Q: How does the starting minibinder sit on its target, a RelE/ParE family toxin from a type II toxin-antitoxin system of Zymomonas mobilis?

Target: MILEGIDYPKGYEKRIKKELSELPKKIMEDAVIDFKRIKRGKDPYDFKPMSIIGTGVKEIRLKEKSGAYRIIYTANFADKIYILHSFQKKTEQTDKRNIDLARKRFKAISA

Starting design: QKNFNRSKTLTVAGETLTIPLNGSLKEKRAFHAGAEEMVRSKGLSGKELKKALQEIQFFMFQVYLDSPVDLQ

In silico complex, binder last:
């Protein structure tokens, strides 16, 4: 199944676009490779399931010279990819703040 | 038809720039670098410069996503 495109939870579009705009150029290019795969119904090359946020939620894992980056998304709604949150990792584990933010935005998809 | 001559347009720092979607990866990277250089030449404040660079970055994200030419 081919997905229609990228969307954002209602009320969070500007915030998420700003997060994406802060990614390093290399990370942005690598993320596009993964999103094109996801549009074709495939998984990103390196990801972690994030069922604590919601069923079908995944965390794309990207890395380059300046650090490790994460993009949390789901493709379980309306044949679209919903980007929930992107951020640079400061520790090896995604902290509670980033999980809680992604969960709040996940709940807004169907609100 | 729309898929042959598709392009995207960015307005940033008072300039309007257009890139064809079917261009090579090298051309897209050159456009990105050229847009950043143009913005840096404008004498913007640090906050205004950061915002303009972020606008270019998100624009390029959309260009790559909509391009028929895959990143390699």
């Amino acid at each position: 199944m081919i997905l229609e495109g990228i969307d954002y939870p209602k009320g969070y579009e500007k915030r998420i676009k700003k997060e994406l705009s802060e990614l390093p150029k290399k990370i942005m290019e690598d993320a596009v490779i993964d999103f094109k795969r996801i549009k074709r119904g495939k998984d990103p090359y390196d990801f972690k399931p994030m069922s604590i946020i919601g069923t079908g939620v995944k965390e794309i894992r990207l890395k380059e010279k300046s650090g490790a980056y994460r993009i949390i998304y789901t493709a379980n709604f309306a044949d679209k990819i919903y980007i929930l949150h992107s951020f640079q990792k400061k520790t090896e584990q995604t902290d509670k703040r980033n999980i809680d933010l992604a969960r709040k935005r996940f709940k807004a998809i169907s609100a | 038809q729309k898929n042959f001559n598709r392009s995207k347009t960015l307005t940033v720092a008072g300039e309007t720039l257009t890139i064809p979607l079917n261009g090579s990866l090298k051309e897209k990277r050159a456009f990105h670098a050229g847009a950043e250089e143009m913005v840096r030449s404008k004498g913007l404040s640090g906050k205004e410069l950061k915002k303009a660079l972020q606008e270019i970055q998100f624009f390029m994200f959309q260009v790559y996503l909509d391009s028929p030419v895959d990143l390699q």

A: The structures and binding outcomes here all come from computation, not measurement. The binder's second helix lays Phe58, Phe61, Tyr64 and Leu65 across a nonpolar patch that includes target Leu20, Met28, Val32 and Phe35. From its first helix, Arg29 and Glu36 form salt bridges with target Glu29 and Lys25, while its tail runs past target Ile33 and Lys36.

Q: What does Gln54→Met/Phe61→Val/Leu65→Ala do to the binder?

A: Gln54 hydrogen-bonds to target Glu22, Phe61 covers the nonpolar patch, and Leu65 meets target Ile6, Val32 and Phe35. Predicted affinity is far lower than for the start, which remains the working design. No reliable pose emerges. Shrinking two large hydrophobic side chains probably leaves the patch poorly covered.

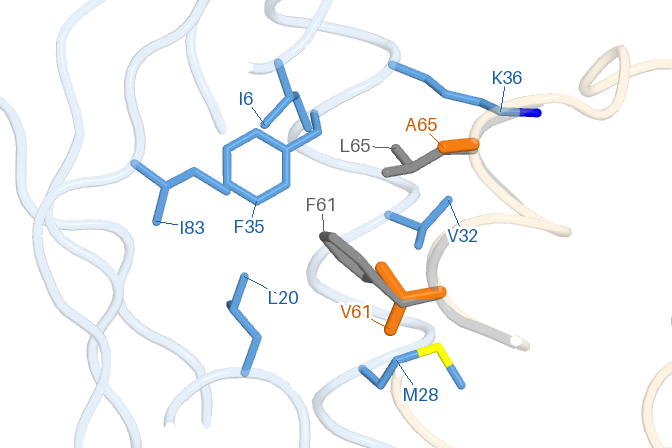
Phe61→Val/Leu65→Ala is overlaid on the earlier pose near target Met28, Val32 and Phe35, with old side chains gray, new ones orange and target residues blue. These views use one predicted model apiece and draw its polar contacts as dashes; the description keeps to bonds found in a majority of the models.

Q: And Gln57→His/Ser67→Thr?

A: Gln57 touches target Ser21 and Met28 and bonds to the Leu23 backbone; in the tail, Ser67 has a backbone hydrogen bond with target Lys36. This mutant has lower predicted affinity. His57 keeps the bond to target Leu23, but the binder shifts and both first-helix salt bridges break, which may explain the drop.

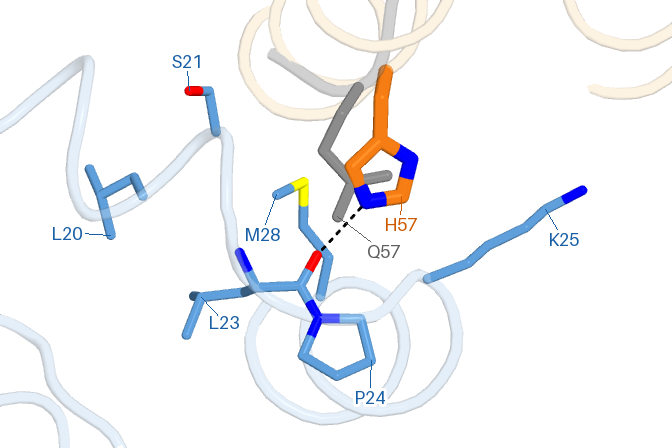
Gln57→His is shown beside target Leu23, Lys25 and Met28.

Q: What about Gly23→Lys/Gln57→Asn?

A: Gly23 sits in a loop without lasting target contact, while Gln57 reaches the target's Leu23 backbone. Predicted affinity is much higher, and this becomes the working design. Asn57 bonds to the backbone of target Ser21 and still touches Met28; Lys23 stays off the interface. The shorter amide may fit better, though neither substitution can be credited alone.

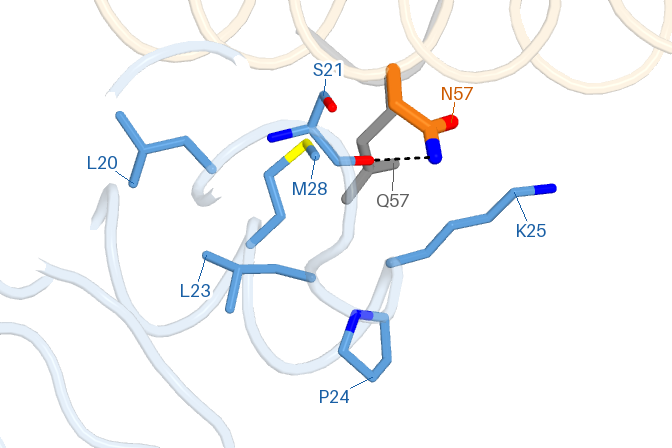
Gln57→Asn appears with target Ser21, Leu23 and Met28.

Q: How does Lys8→Leu/Phe58→Leu/Gln62→Glu fare?

A: Of these, only Phe58 steadily touches the target, at Lys17 and Leu20. The result is lower predicted affinity than the working design's. Leu58 trades target Leu20 for Ser21, and Gln54 loses its bond to target Glu22. That rearrangement could matter, but so could the two substitutions outside the interface.

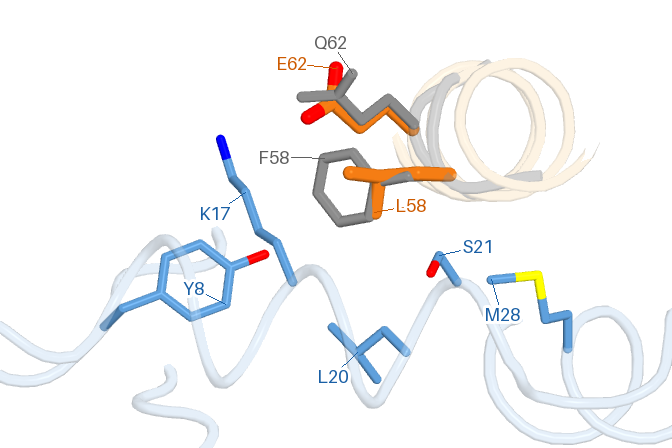
Phe58→Leu/Gln62→Glu is drawn near target Lys17, Leu20 and Ser21.

Q: What happens with His32→Phe/Gln62→Glu?

A: His32, on the first helix, rests against target Lys25; Gln62, on the second, has no regular partner. Predicted affinity comes out far lower. Neither new side chain engages the target. Met60 takes up contact with target Lys25, and Leu71 leaves target Ile33, modest changes that hardly explain so large a loss.

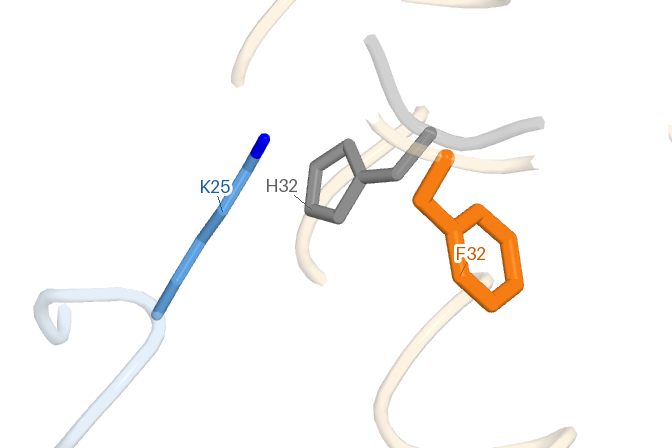
His32→Phe is shown with target Lys25.

Q: And Leu49→Ala/Gln62→Glu?

A: Both lie on the second helix without stable target contacts. Again predicted affinity is much lower. Ala49 contacts nothing on the target and Glu62 only grazes its Lys17, leaving the cause unclear. Gln62→Glu is now shared by three unfavorable mutants, which makes it suspect without isolating it.

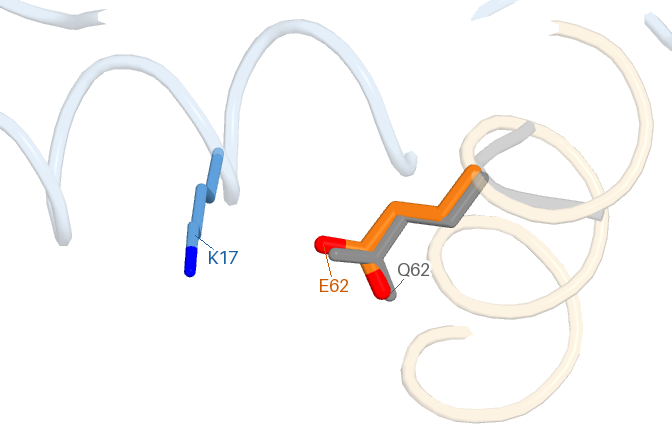
Gln62→Glu is drawn alongside target Lys17.

Q: What comes of Arg29→Tyr/Val69→Trp/Leu71→Val?

A: Arg29 pairs with target Glu29. In the tail, Val69 brushes target Lys36, and Leu71 lies over target Glu29, Val32 and Ile33. The mutant's predicted affinity is far lower. Trp69 finds target Lys39 in a shifted pose, but Tyr29 and Val71 disengage. That new contact apparently cannot replace a charge pair and leucine's longer reach.

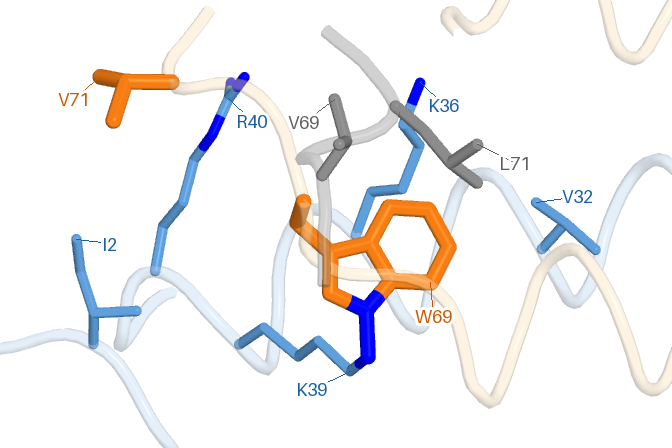
Val69→Trp/Leu71→Val appears near target Val32, Lys36 and Lys39, with the old binder overlaid on the new pose.

Q: How about Phe58→Leu/Val69→Ala?

A: Phe58 leans on target Lys17 and Leu20, and Val69 lightly meets target Lys36. Much lower predicted affinity follows. Leu58 contacts target Lys17 and Ser21, Ala69 loses touch, and Gln54 and Tyr64 give up contacts with target Glu22 and Glu29, respectively. Small losses across the interface may add up.

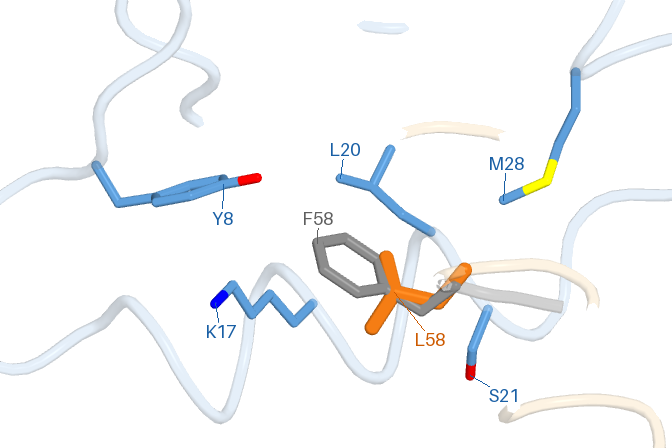
Phe58→Leu is shown among target Lys17, Leu20 and Ser21.

Q: And Phe58→Tyr/Leu65→Ala?

A: These flank the patch, Phe58 at target Lys17 and Leu20, Leu65 at target Ile6 and Val32. Predicted affinity ends up far lower. Tyr58 keeps the ring's contacts and adds a hydrogen bond to target Tyr8, whereas Ala65 scarcely reaches the surface. Lost packing at binder position 65 is the likelier cause.

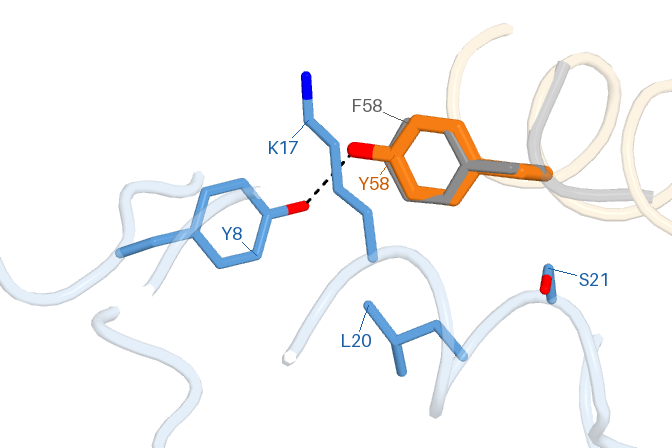
Phe58→Tyr appears with target Tyr8, Lys17 and Leu20.

Q: What does Leu25→Glu/Phe58→Gln/Phe61→Tyr give?

A: Leu25 skims target Glu29, Phe58 covers target Lys17 and Leu20, and Phe61 occupies the middle of the patch. Predicted affinity is much lower, and the binder cannot be placed with confidence. Burying polar groups against nonpolar residues is a plausible cost, and Glu25 might also repel target Glu29.

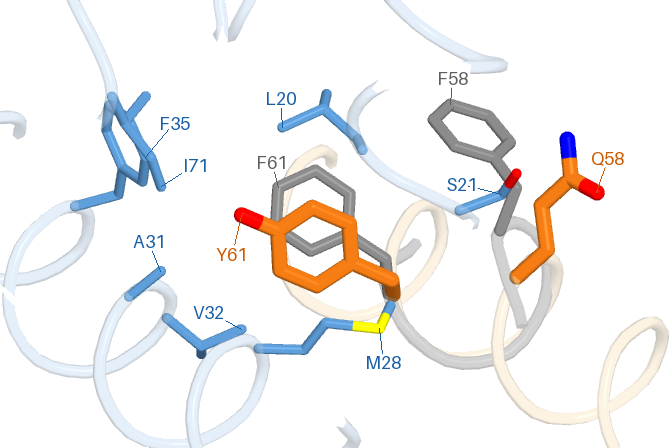
Phe61→Tyr/Phe58→Gln is drawn with target Leu20, Met28, Val32 and Phe35.

Q: What about Glu36→Ala/Asn57→Asp/Phe58→Asp?

A: Glu36 pairs with target Lys25, Asn57 bonds to the target's Ser21 backbone, and Phe58 meets target Lys17 and Leu20. Here too predicted affinity is far lower, with no dependable pose. Each substitution could hurt: alanine cannot form a salt bridge, aspartate cannot donate asparagine's hydrogen bond, and a charge replaces a hydrophobic ring.

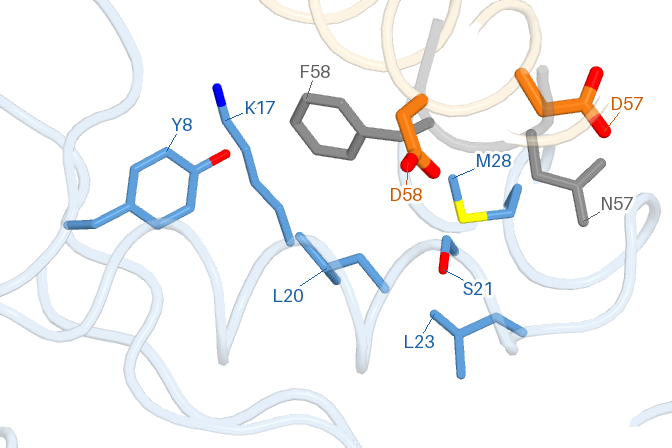
Phe58→Asp/Asn57→Asp is shown near target Leu20, Ser21 and Met28.

Q: How does Lys28→Leu/His32→Phe/Phe58→Leu turn out?

A: Lys28, on the first helix, has no persistent target contact; His32 touches target Lys25, and Phe58 target Lys17 and Leu20. Predicted affinity is higher, so all three join the working design. Leu28 and Phe32 stay off the interface, while Leu58 meets target Lys17 and Ser21. Asn57 adds a bond to the target's Leu23 backbone, Met60 reaches target Lys25, and Phe61 exchanges target Leu20 for Ile83. Since His32→Phe and Phe58→Leu also occur in unfavorable mutants, the benefit seems to depend on the combination, perhaps through packing within the binder.

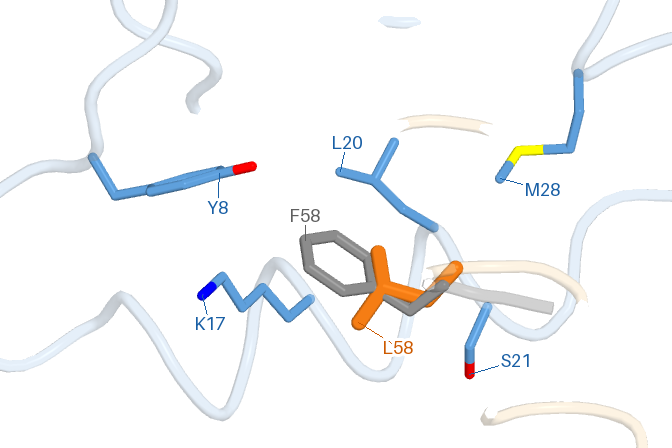
Phe58→Leu is drawn beside target Lys17, Leu20 and Ser21.

Q: And Glu36→Tyr/Leu58→Pro?

A: Glu36 holds the salt bridge to target Lys25, and Leu58 rests on target Lys17 and Ser21. Against the new working design, predicted affinity is far lower. The pose is uncertain, but proline likely distorts the main binding helix, while tyrosine removes a complementary charge.

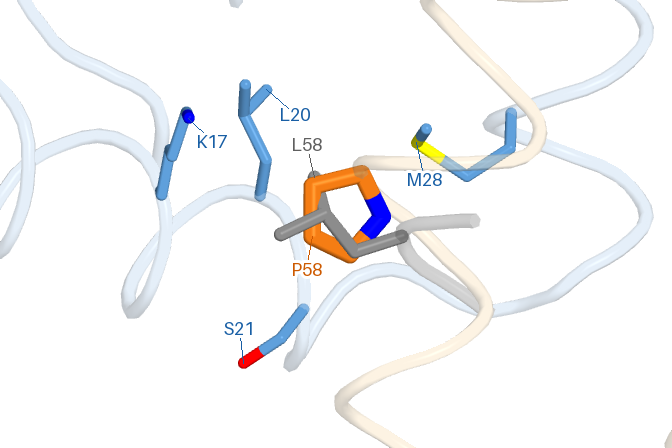
Leu58→Pro appears near target Lys17, Leu20 and Ser21.

Q: What happens with Phe61→Arg/Gln62→Met?

A: Phe61 nestles among target Met28, Val32, Phe35 and Ile83, while Gln62 just brushes target Lys17. This pair gives much lower predicted affinity and no trustworthy pose. Arginine's charge is probably costly to bury in such nonpolar surroundings.

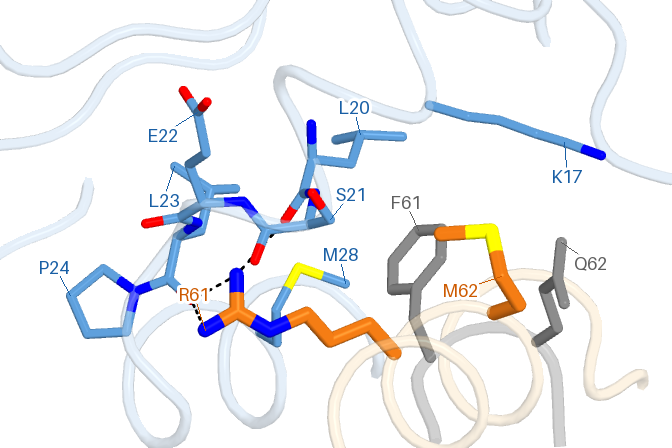
Phe61→Arg/Gln62→Met is shown with target Lys17, Leu20 and Met28.

Q: How about Gln54→Ala/Leu65→Glu?

A: Gln54 touches target Ser21, and Leu65 covers target Ile6 and Val32. Predicted affinity is far lower. Glu65 gains a salt bridge with target Lys39 but loses Val32, and Ala54 hardly reaches target Ser21. The charge pair seems a poor exchange for the lost packing.

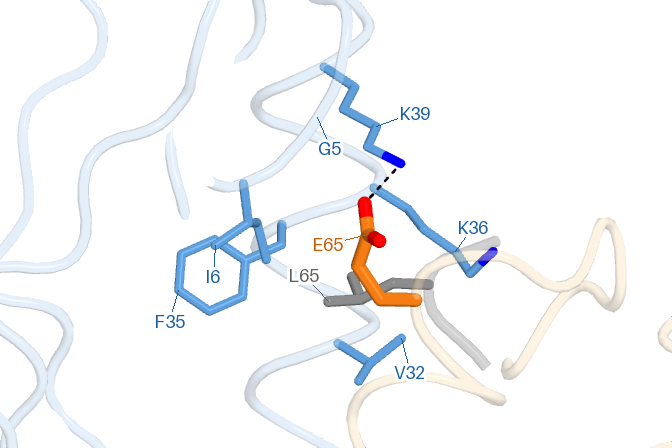
Leu65→Glu is drawn among target Ile6, Val32 and Lys39.

Q: What does Phe61→Asn/Ser67→Glu do?

A: Phe61 fills the center of the patch, and Ser67 has its backbone bond with target Lys36. The outcome is much lower predicted affinity. As the binder shifts, Asn61 bonds to the target's Leu20 backbone but retains only Met28 of the ring's partners, and Glu67 detaches. A small amide presumably cannot fill the ring's space.

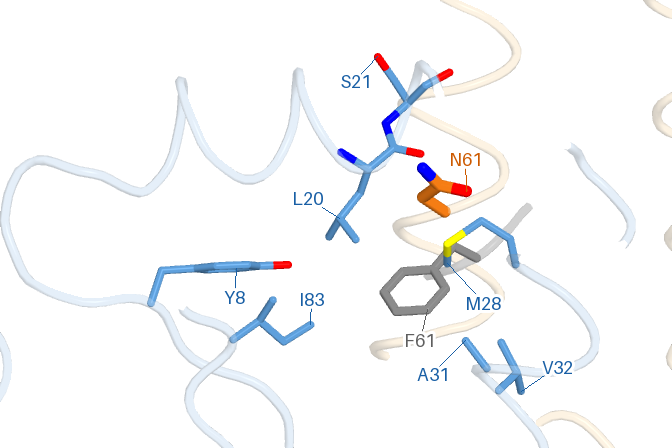
Phe61→Asn appears with target Leu20, Met28, Val32 and Ile83.

Q: And Gln54→Thr/Tyr64→Ile?

A: Gln54 sits against target Ser21; Tyr64 lies on target Val32 and has a backbone bond with target Lys36. Predicted affinity proves far lower. The new side chains still meet target Ser21 and Val32, but Asn57 loses both bonds to the target backbone, and Phe61 leaves target Ile83. Two beta-branched residues, which suit helices less well, may disturb how this one sits.

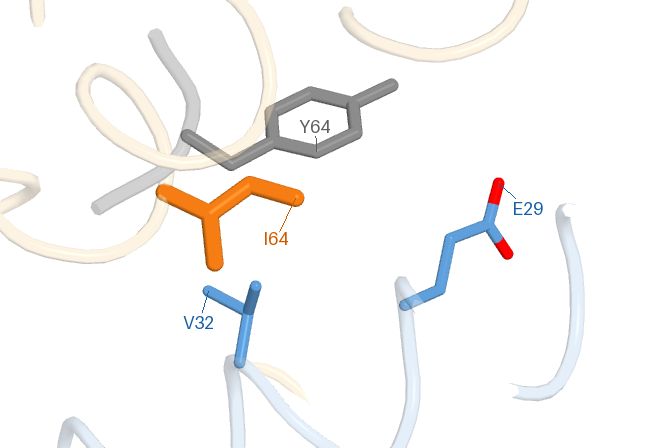
Tyr64→Ile is shown beside target Glu29 and Val32.

Q: What about Glu36→Gln/Leu58→Phe/Val69→Ala?

A: Glu36 pairs with target Lys25, Leu58 touches target Lys17 and Ser21, and Val69 has a backbone bond with target Lys36. For this mutant, predicted affinity is much lower. Phe58 regains target Leu20 and Ala69 keeps the backbone bond, but Gln36 only grazes target Lys25. The missing salt bridge is a reasonable suspect, though the other substitutions may contribute.

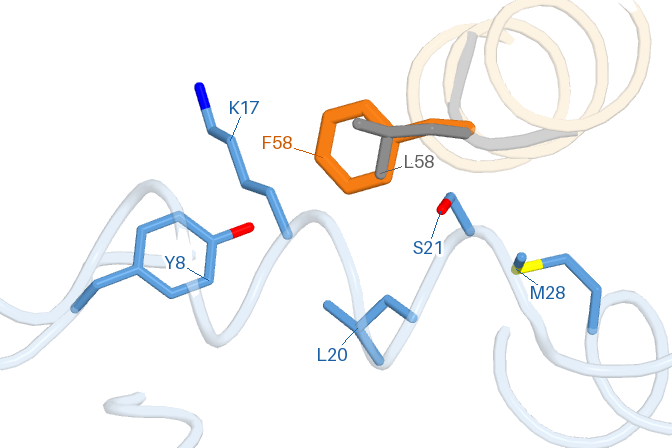
Leu58→Phe is drawn with target Lys17, Leu20 and Ser21.

Q: Which design comes out best overall?

A: The one carrying Gly23→Lys/Lys28→Leu/His32→Phe/Gln57→Asn/Phe58→Leu. Its predicted affinity is far higher than the start's, and its interface is modelled with confidence.

Final design: QKNFNRSKTLTVAGETLTIPLNKSLKELRAFFAGAEEMVRSKGLSGKELKKALQEINLFMFQVYLDSPVDLQ

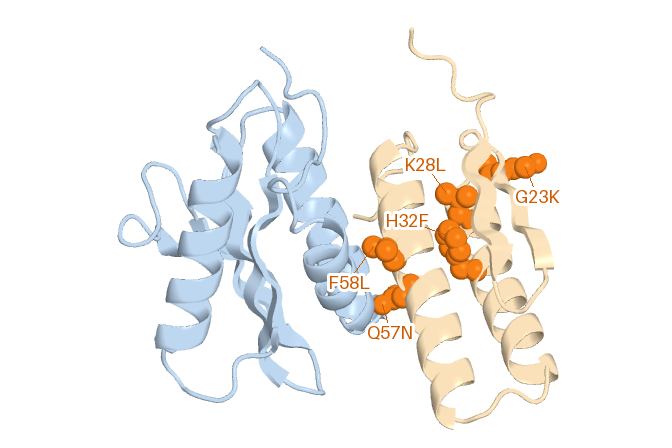
The final complex shows the target in pale blue and the binder in pale orange, with side chains that differ from the start as orange spheres.

Q: So what does this target want from a binder?

A: The predictions favor an intact helix with large hydrophobic side chains on the nonpolar patch: Phe61 against target Met28, Val32, Phe35 and Ile83, Tyr64 on target Val32, and Leu65 on target Ile6 and Val32. Beside them, they favor Asn57 bonding to the backbone of target Ser21 and Leu23, and leucine or phenylalanine at binder position 58, depending on the surrounding substitutions.

At the edges, the favored design keeps Arg29 and Glu36 opposite target Glu29 and Lys25, with a tail that makes backbone bonds to target Lys36 and lays Leu71 on target Val32 and Ile33.

Because the substitutions come in groups, lessons about single positions are inferences. Still, the predictions argue against small or polar residues at binder positions 61 and 65, glutamate at 62, proline or added beta-branching in the binding helix, and breaking either first-helix salt bridge.